Student: The target is 8-oxo-dGTP diphosphatase, with this sequence: MKKIRTVGCFMEYEGKFLILRRQHHKPDGNTWGLPAGKPDQGESDEDAMVRELKEETGYKAEVNELTLLGEYMFEYPDLYLEFPTYQLKLDQLFEVVHRPDEHLEYRWVSAQECDAMPDLIRGFHDLLRRVGFIHTPLAHQD

The starting design is a 66-residue minibinder: LNSNYSAGFQRAFAQLEYFFEATKGKVSEDDIDEWLLFFIGVDPDATPEDVREFEKVMREFLESQQ

Modelled complex:
């Protein structure tokens, strides 16, 4: 069974967090997800998260700004996704600078707004419940 | 591509081929993992054997393009 490890972050400001829309041609193109990525070989989860936040949003985070919410596990046929999920609470909004070749656009959303959206990346509705932001049962999938 | 593969398998692989052409062959090891997750999402009936086969076929394709 293959194991995949990806880190992701809820960058939060006044009850909203940042989501990014994937570029059209990528796998799962046009779907919304968190700023996220895989640690490089030998890279810690926290260092990877800081690097991905800078690359995907332009925010220069420090490791001490990250709070680990949990390590969430998604089991698939022959595949196991480990998804350490962080929270970063912002004192003020910043100018998001996303890479056009990676993402189409960004949005600041509440958990309720996010959960009501039709085009979330697979597992995001579930993640919202696992982190405790949404309390209603997970509806029939997708 | 073998016509015995599921419709989901065939569609996922066709999209990989399109992505490969669109990026002029720029596919990394990290891209392979994302394509596996994509296949699993497109083919909810995929077995562990189907996932291994998709990875095998994908890697053979990428190797043949060198």
């Amino acid at each position: 069974m293959k194991k995949i490890r990806t880190v992701g972050c809820f960058m939060e400001y006044e009850g909203k967090f940042l989501i990014l829309r994937r570029q059209h041609h990528k796998p799962d193109g046009n779907t919304w997800g968190l700023p996220a990525g895989k640690p490089d070989q030998g890279e810690s989860d926290e260092d990877a998260m800081v690097r991905e936040l800078k690359e995907e949003t332009g925010y220069k985070a420090e490791v001490n700004e990250l709070t680990l919410l949990g390590e969430y596990m998604f089991e698939y046929p022959d595949l196991y996704l480990e998804f350490p999920t962080y929270q970063l609470k912002l004192d003020q909004l910043f100018e998001v600078v996303h890479r056009p070749d990676e993402h189409l656009e960004y949005r600041w959303v509440s958990a309720q707004e996010c959960d009501a959206m039709p085009d979330l990346i697979r597992g995001f509705h579930d993640l919202l419940r696992r982190v405790g932001f949404i309390h209603t049962p997970l509806a029939h999938q997708d | 591509l073998n016509s015995n593969y599921s419709a989901g398998f065939q569609r996922a692989f066709a999209q990989l081929e399109y992505f490969f052409e669109a990026t002029k062959g720029k596919v990394s090891e990290d891209d392979i993992d994302e394509w596996l997750l994509f296949f699993i999402g497109v083919d909810p009936d995929a077995t562990p054997e189907d996932v291994r086969e998709f990875e095998k076929v994908m890697r053979e394709f990428l190797e043949s393009q060198q």

Where do they meet?

Tutor: All structures and binding effects here are a model's predictions, not measurements. The binder's helix 1 lies against target H25 and K26. Helix 2 runs across target P27, D28, R22 and K38 and the strand residues K2, I4, Y76 and L79. Helix 3 meets the target loop carrying P77 and D78.

Student: I need a binder at least as good as the start. Does E34L clear that bar?

Tutor: No, it is predicted to fall short. E34, in helix 2, forms a salt bridge with target R22 and rests on P27. Leucine cannot pair with a charge, which may be why the variant finds no reliable binding position.

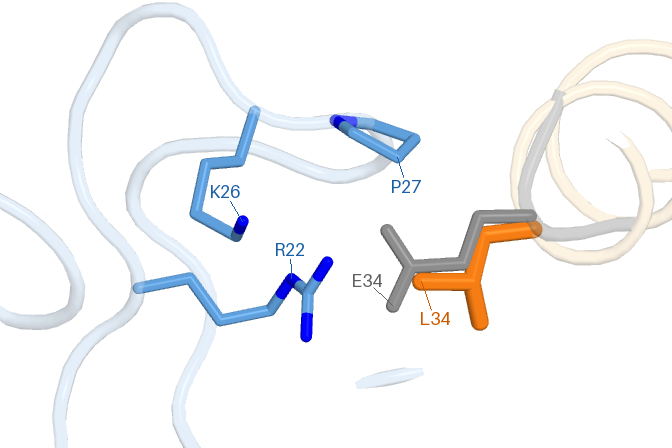
E34L near target R22, K26 and P27, with the old side chain gray, the new one orange and target residues blue. The close-ups each come from a single predicted structure, whose polar contacts are dashed; the description keeps to bonds found in a majority of the models.

Student: Would L36K with F38T leave binding unaffected?

Tutor: No, predicted binding rises sharply, making this the best design so far. In helix 2, L36 lies against target K2 and L79; lysine keeps L79 and adds a salt bridge to D78. F38 covers target P27 and D28, whereas threonine stays against D28 and hydrogen-bonds to its backbone. Binder L37 also gains a backbone hydrogen bond to target R122, while binder E55 loses its bridge to K2. Both swaps supply polar partners, and they share the credit.

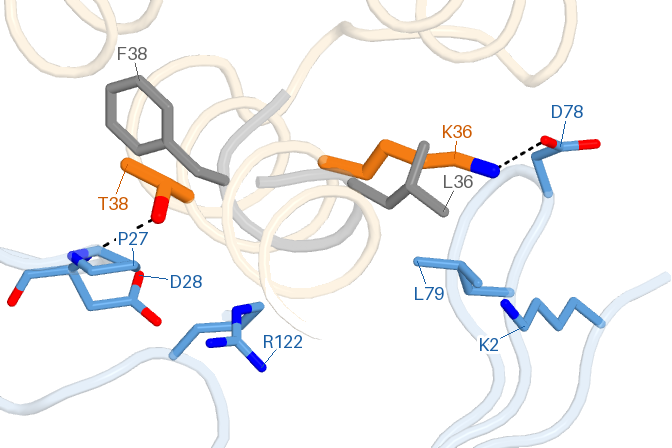
L36K and F38T among target K2, P27, D28, D78, L79 and R122.

Student: Does Q15Y with T47D weaken or strengthen the association?

Tutor: It weakens it greatly in the model, leaving no dependable arrangement. Q15 in helix 1 only grazes target H25, and T47, in a binder loop, only grazes P77. Losing such light contacts hardly explains the drop.

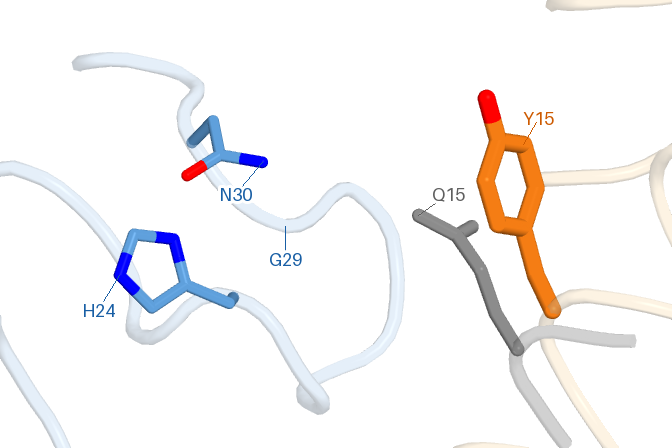
Q15Y near target H24, G29 and N30.

Student: Do A22V and E34D strengthen or weaken the complex?

Tutor: They are predicted to strengthen it, and both join the best design so far. Binder position 22, in helix 1, still touches target H25, now with a larger nonpolar side chain. The shorter acid at 34 keeps P27 but switches its salt bridge from target R22 to K38. Binder D30 gives up its own bridge to K38 for a backbone hydrogen bond. Either swap could drive the gain.

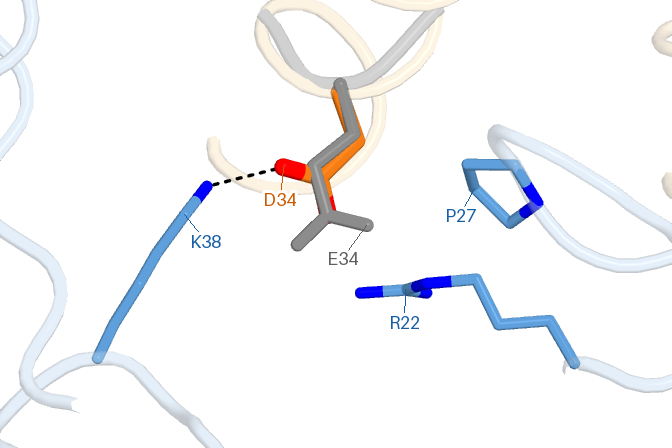
E34D beside target R22, P27 and K38.

Student: Is Q15R harmful or helpful?

Tutor: Neither; it is computed to be roughly neutral and is not kept. Arginine brushes target G29 and N30 instead of H25, without finding a charged partner. Binder F19 picks up target P27, with no evident benefit.

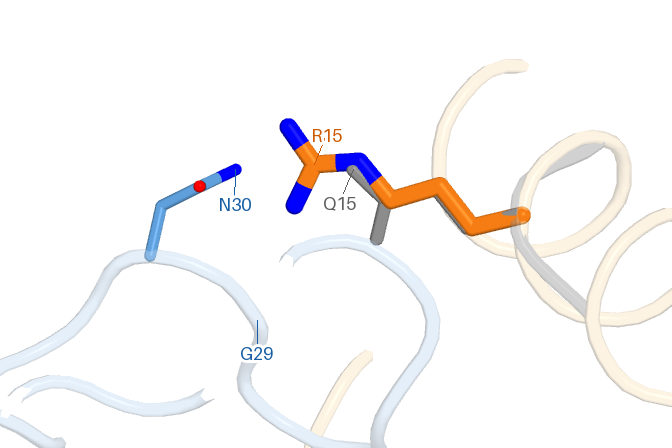
Q15R near target G29 and N30.

Student: Does Q15W with L37D at least match the best design so far?

Tutor: No, it is predicted to fall far short, with no convincing placement. Q15 is peripheral, but L37 in helix 2 nestles among target I4, Y76, L79 and R122. Burying a charge in that largely nonpolar patch is probably costly, though tryptophan may contribute too.

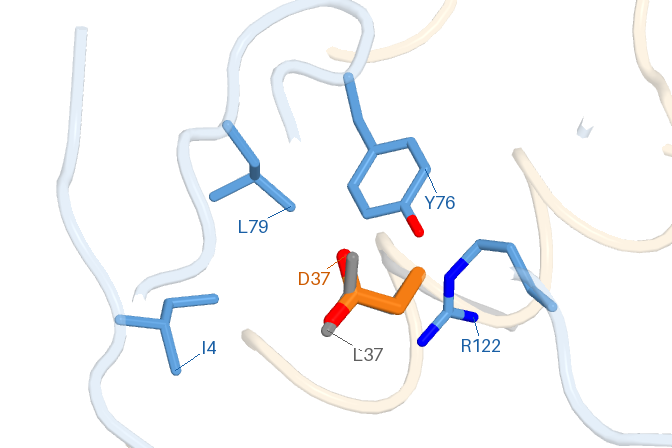
L37D laid onto the earlier design's pose, among target I4, Y76, L79 and R122.

Student: Would Y18A with V22I leave binding unaffected?

Tutor: Yes, predicted binding is essentially unchanged, so neither stays. Both helix 1 positions touch target H25. Alanine at 18 loses that contact, while isoleucine at 22 keeps it. The tyrosine seems dispensable, unless the larger isoleucine compensates.

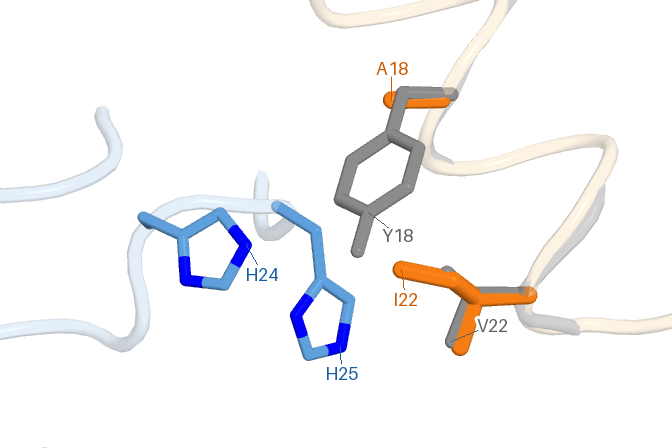
Y18A and V22I beside target H24 and H25.

Student: Does L37F with G41R weaken or strengthen the association?

Tutor: The prediction is a large weakening. Phenylalanine keeps target I4, Y76 and L79 but loses both the packing and the backbone hydrogen bond with R122. G41 in helix 2 barely reaches R122; arginine there bridges to target D28 and touches T31. That new charge pair does not rescue the variant, perhaps because the added bulk disturbs how the helix sits.

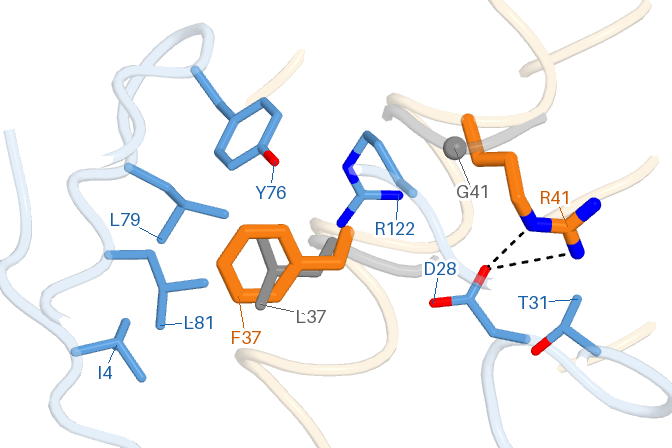
L37F and G41R with target I4, D28, T31, Y76, L79 and R122.

Student: Do L37M and T38Q strengthen or weaken the complex?

Tutor: They weaken the modelled complex. Methionine retains target Y76 and L79 but loses I4 and R122. Glutamine still hydrogen-bonds to the backbone of target D28 without packing against it, and binder W35 loses target K26. The branched originals may fit more snugly than these long, flexible chains.

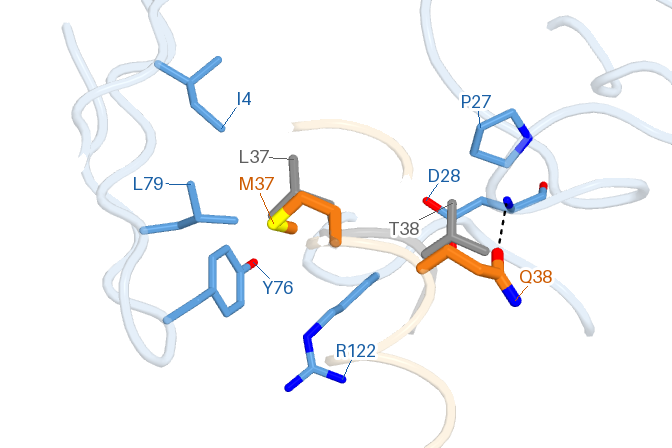
L37M and T38Q with target I4, P27, D28, Y76, L79 and R122.

Student: Is Y18A with D34P harmful or helpful?

Tutor: Very harmful, by prediction, and no clear binding mode remains. Y18A, which gives up target H25, was tolerated alongside V22I, so suspicion falls on proline. It removes the acid that pairs with target K38, and it can distort a helix.

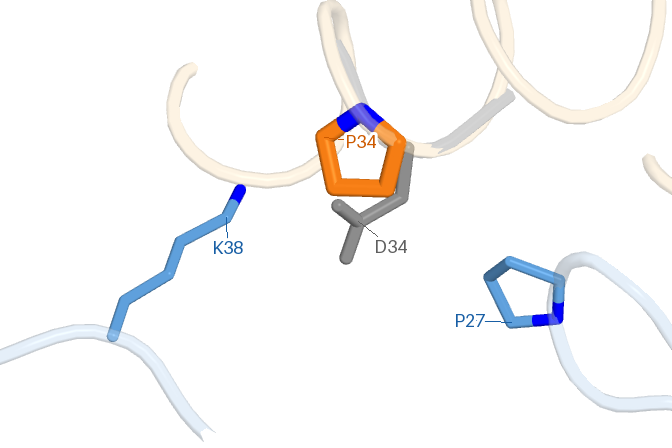
D34P laid onto the earlier design's pose, beside target P27 and K38.

Student: Does F19L with T38N measure up to the best design so far?

Tutor: No, its predicted binding is far poorer. F19 in helix 1 spans target H25 and K26; leucine reaches only H25. Asparagine keeps the hydrogen bond to target D28's backbone but packs against P27 instead. Binder V22 also loses H25, and W35 loses K26. The grip on this loop appears to loosen even with the hydrogen bond intact.

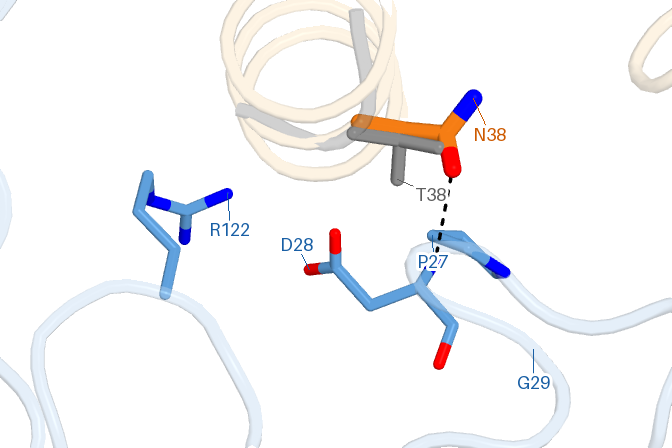
T38N near target P27, D28, G29 and R122.

Student: Would I40Q with R52Y leave binding unaffected?

Tutor: No, expected binding drops steeply, and the binder has no well-defined position. I40 in helix 2 rests on target Y76 and P77, and R52 in helix 3 bridges to D78. The pair plausibly costs both a nonpolar contact and a charge pair around one loop.

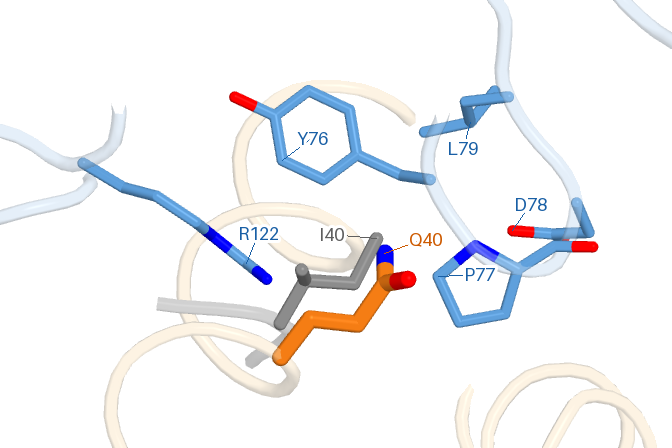
I40Q near target Y76, P77, D78, L79 and R122.

Student: Does Y18R with V51L weaken or strengthen the association?

Tutor: It is predicted to weaken it. Arginine still touches target H25, and leucine in helix 3 still touches P77 and D78. However, binder I40 loses P77, and R52 no longer packs against D78. The larger leucine may crowd its neighbours off that loop, though the arginine cannot be excluded.

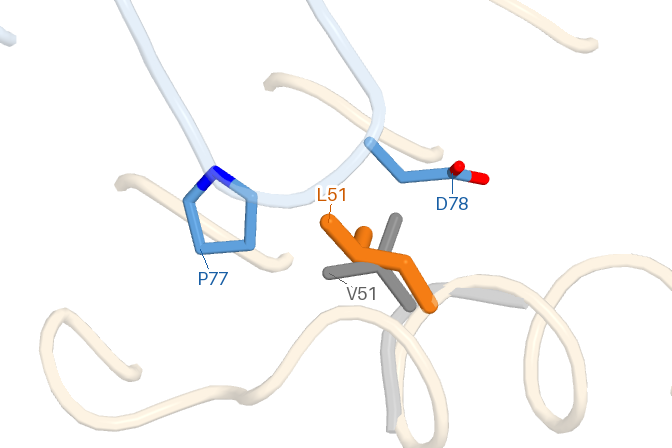
V51L against target P77 and D78.

Student: Does K36N strengthen or weaken the complex?

Tutor: It weakens it, according to the model. Lysine's salt bridge to target D78 and its packing on L79 give way to faint contacts with K2 and L79. Binder E55 regains its bridge to target K2, but binder R59 comes close to that same positive charge. This single swap suggests that lysine's length and charge matter.

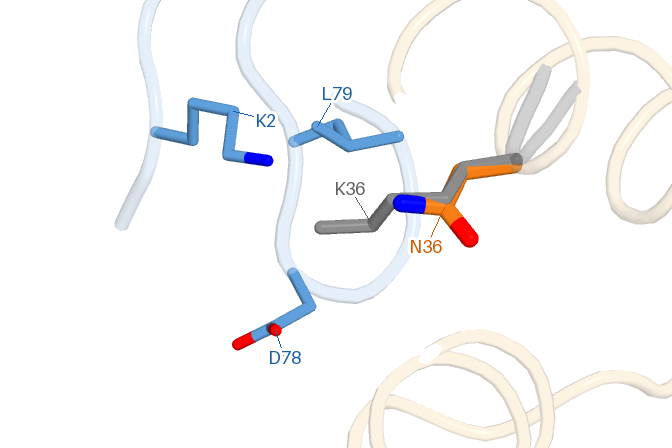
K36N near target K2, D78 and L79.

Student: Is D30A with D34G harmful or helpful?

Tutor: It is computed to be very harmful, leaving the binder's placement uncertain. Both helix 2 acids engage target K38, D30 through a backbone hydrogen bond and D34 through a salt bridge. Removing them probably leaves that lysine without a counter-charge, and glycine may also loosen the helix.

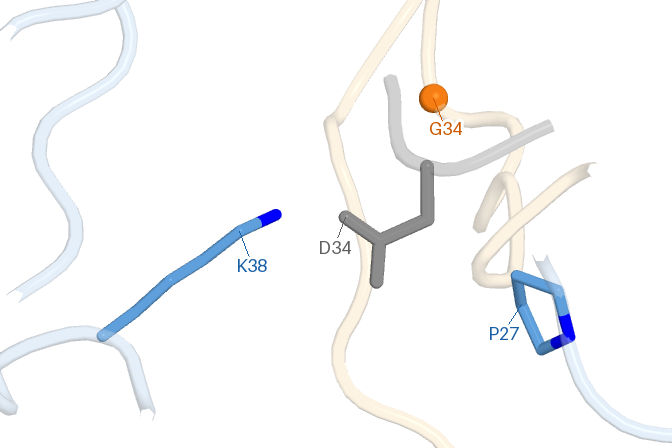
D34G laid onto the earlier design's pose, beside target P27 and K38.

Student: Is R52M at least as good as the best design so far?

Tutor: No, it falls short in the prediction. Methionine still lies against target D78 but cannot form arginine's salt bridge, and binder T38 loses its packing on target D28. Shape alone seems insufficient at 52.

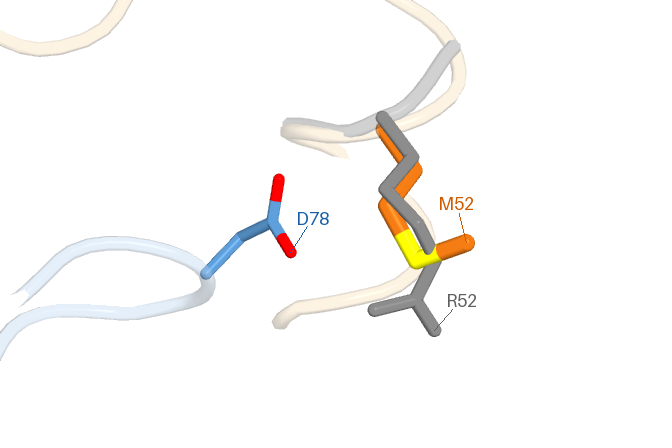
R52M beside target D78.

Student: Would K56R leave binding unaffected?

Tutor: Yes, predicted binding barely moves, and the swap is dropped. Neither side chain at this helix 3 position holds a lasting contact with the target, and the charge is unchanged. Binder F19 again picks up target P27.

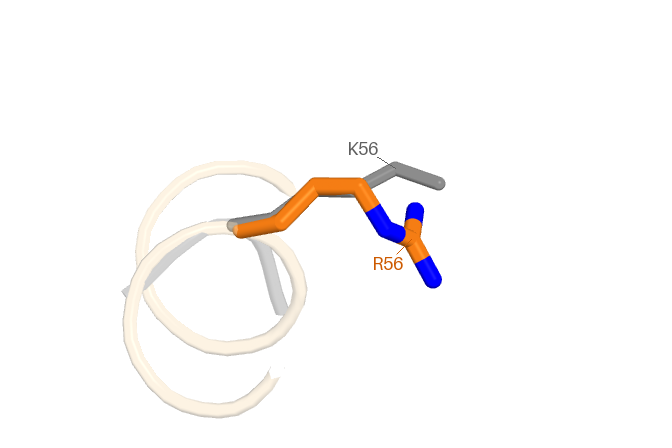
K56R, with no target residue close enough to draw.

Student: Does P48A weaken or strengthen the association?

Tutor: It is expected to do neither, so proline stays. P48 in helix 3 touches target P77; alanine touches both P77 and D78. Either compact side chain appears adequate.

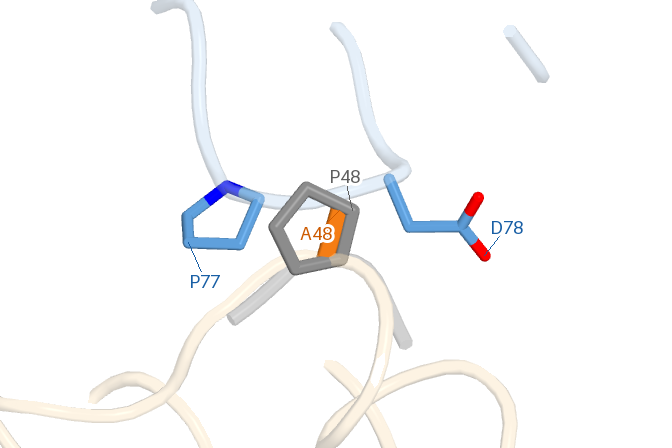
P48A beside target P77 and D78.

Student: Does L16F strengthen or weaken the complex?

Tutor: It strengthens the predicted complex and is kept. Neither residue at this helix 1 position steadily touches the target. Binder F19 gains target P27, but that also happens in neutral variants, so the contacts do not explain the gain. Better packing within the binder is one possibility.

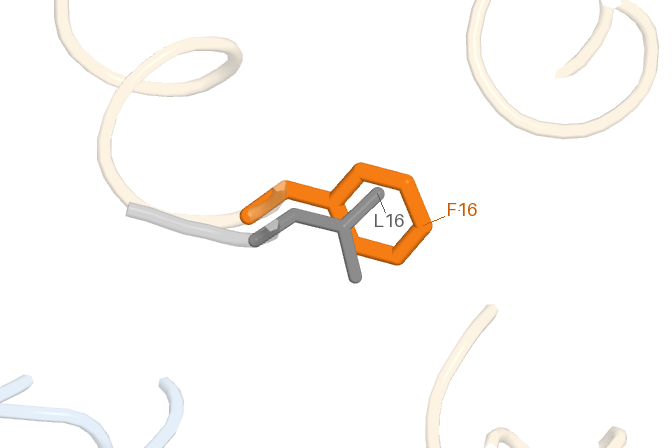
L16F, with no target residue close enough to draw.

Student: Which design is best overall?

Tutor: The one carrying L16F, A22V, E34D, L36K and F38T, which has a confidently modelled interface and is predicted to bind far better than the start: LNSNYSAGFQRAFAQFEYFFEVTKGKVSEDDIDDWKLTFIGVDPDATPEDVREFEKVMREFLESQQ

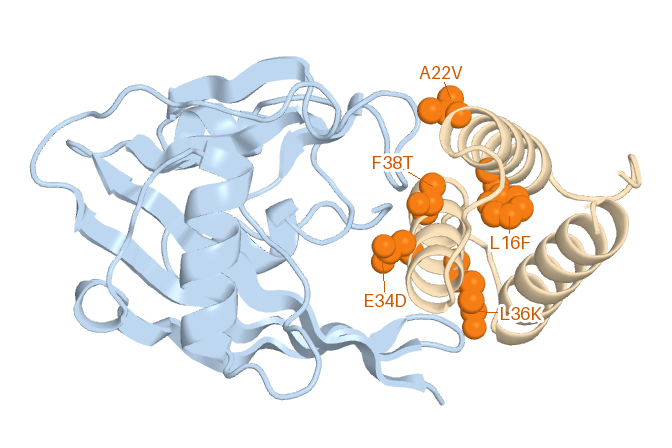
The whole final complex, with the target pale blue, the binder pale orange and side chains that differ from the start as orange spheres.

Student: What does this target want from a binder?

Tutor: The predictions favor a close-fitting nonpolar centre ringed by matched charges. Helix 2 carries most of it: leucine at 37 among target I4, Y76, L79 and R122, isoleucine at 40 on Y76 and P77, and threonine at 38 against D28's backbone. Binder acids D33 and D34 pair with target K2 and K38, while binder K36 and R52 both pair with target D78.

Around these, binder F19, V22 and W35 cover the target's H25 to P27 loop, and compact residues at 48 and 51 meet P77. Phenylalanine at 16 seems to help indirectly.

The predictions argue against removing the acid at 34 or the positive charge at 36 or 52, each supported by a single swap. With less certainty, since the swaps come in pairs, they disfavor charge or a different shape at 37, amides at 38 or 40, aromatics at 15, extra bulk at 41 or 51, and proline or glycine at 34.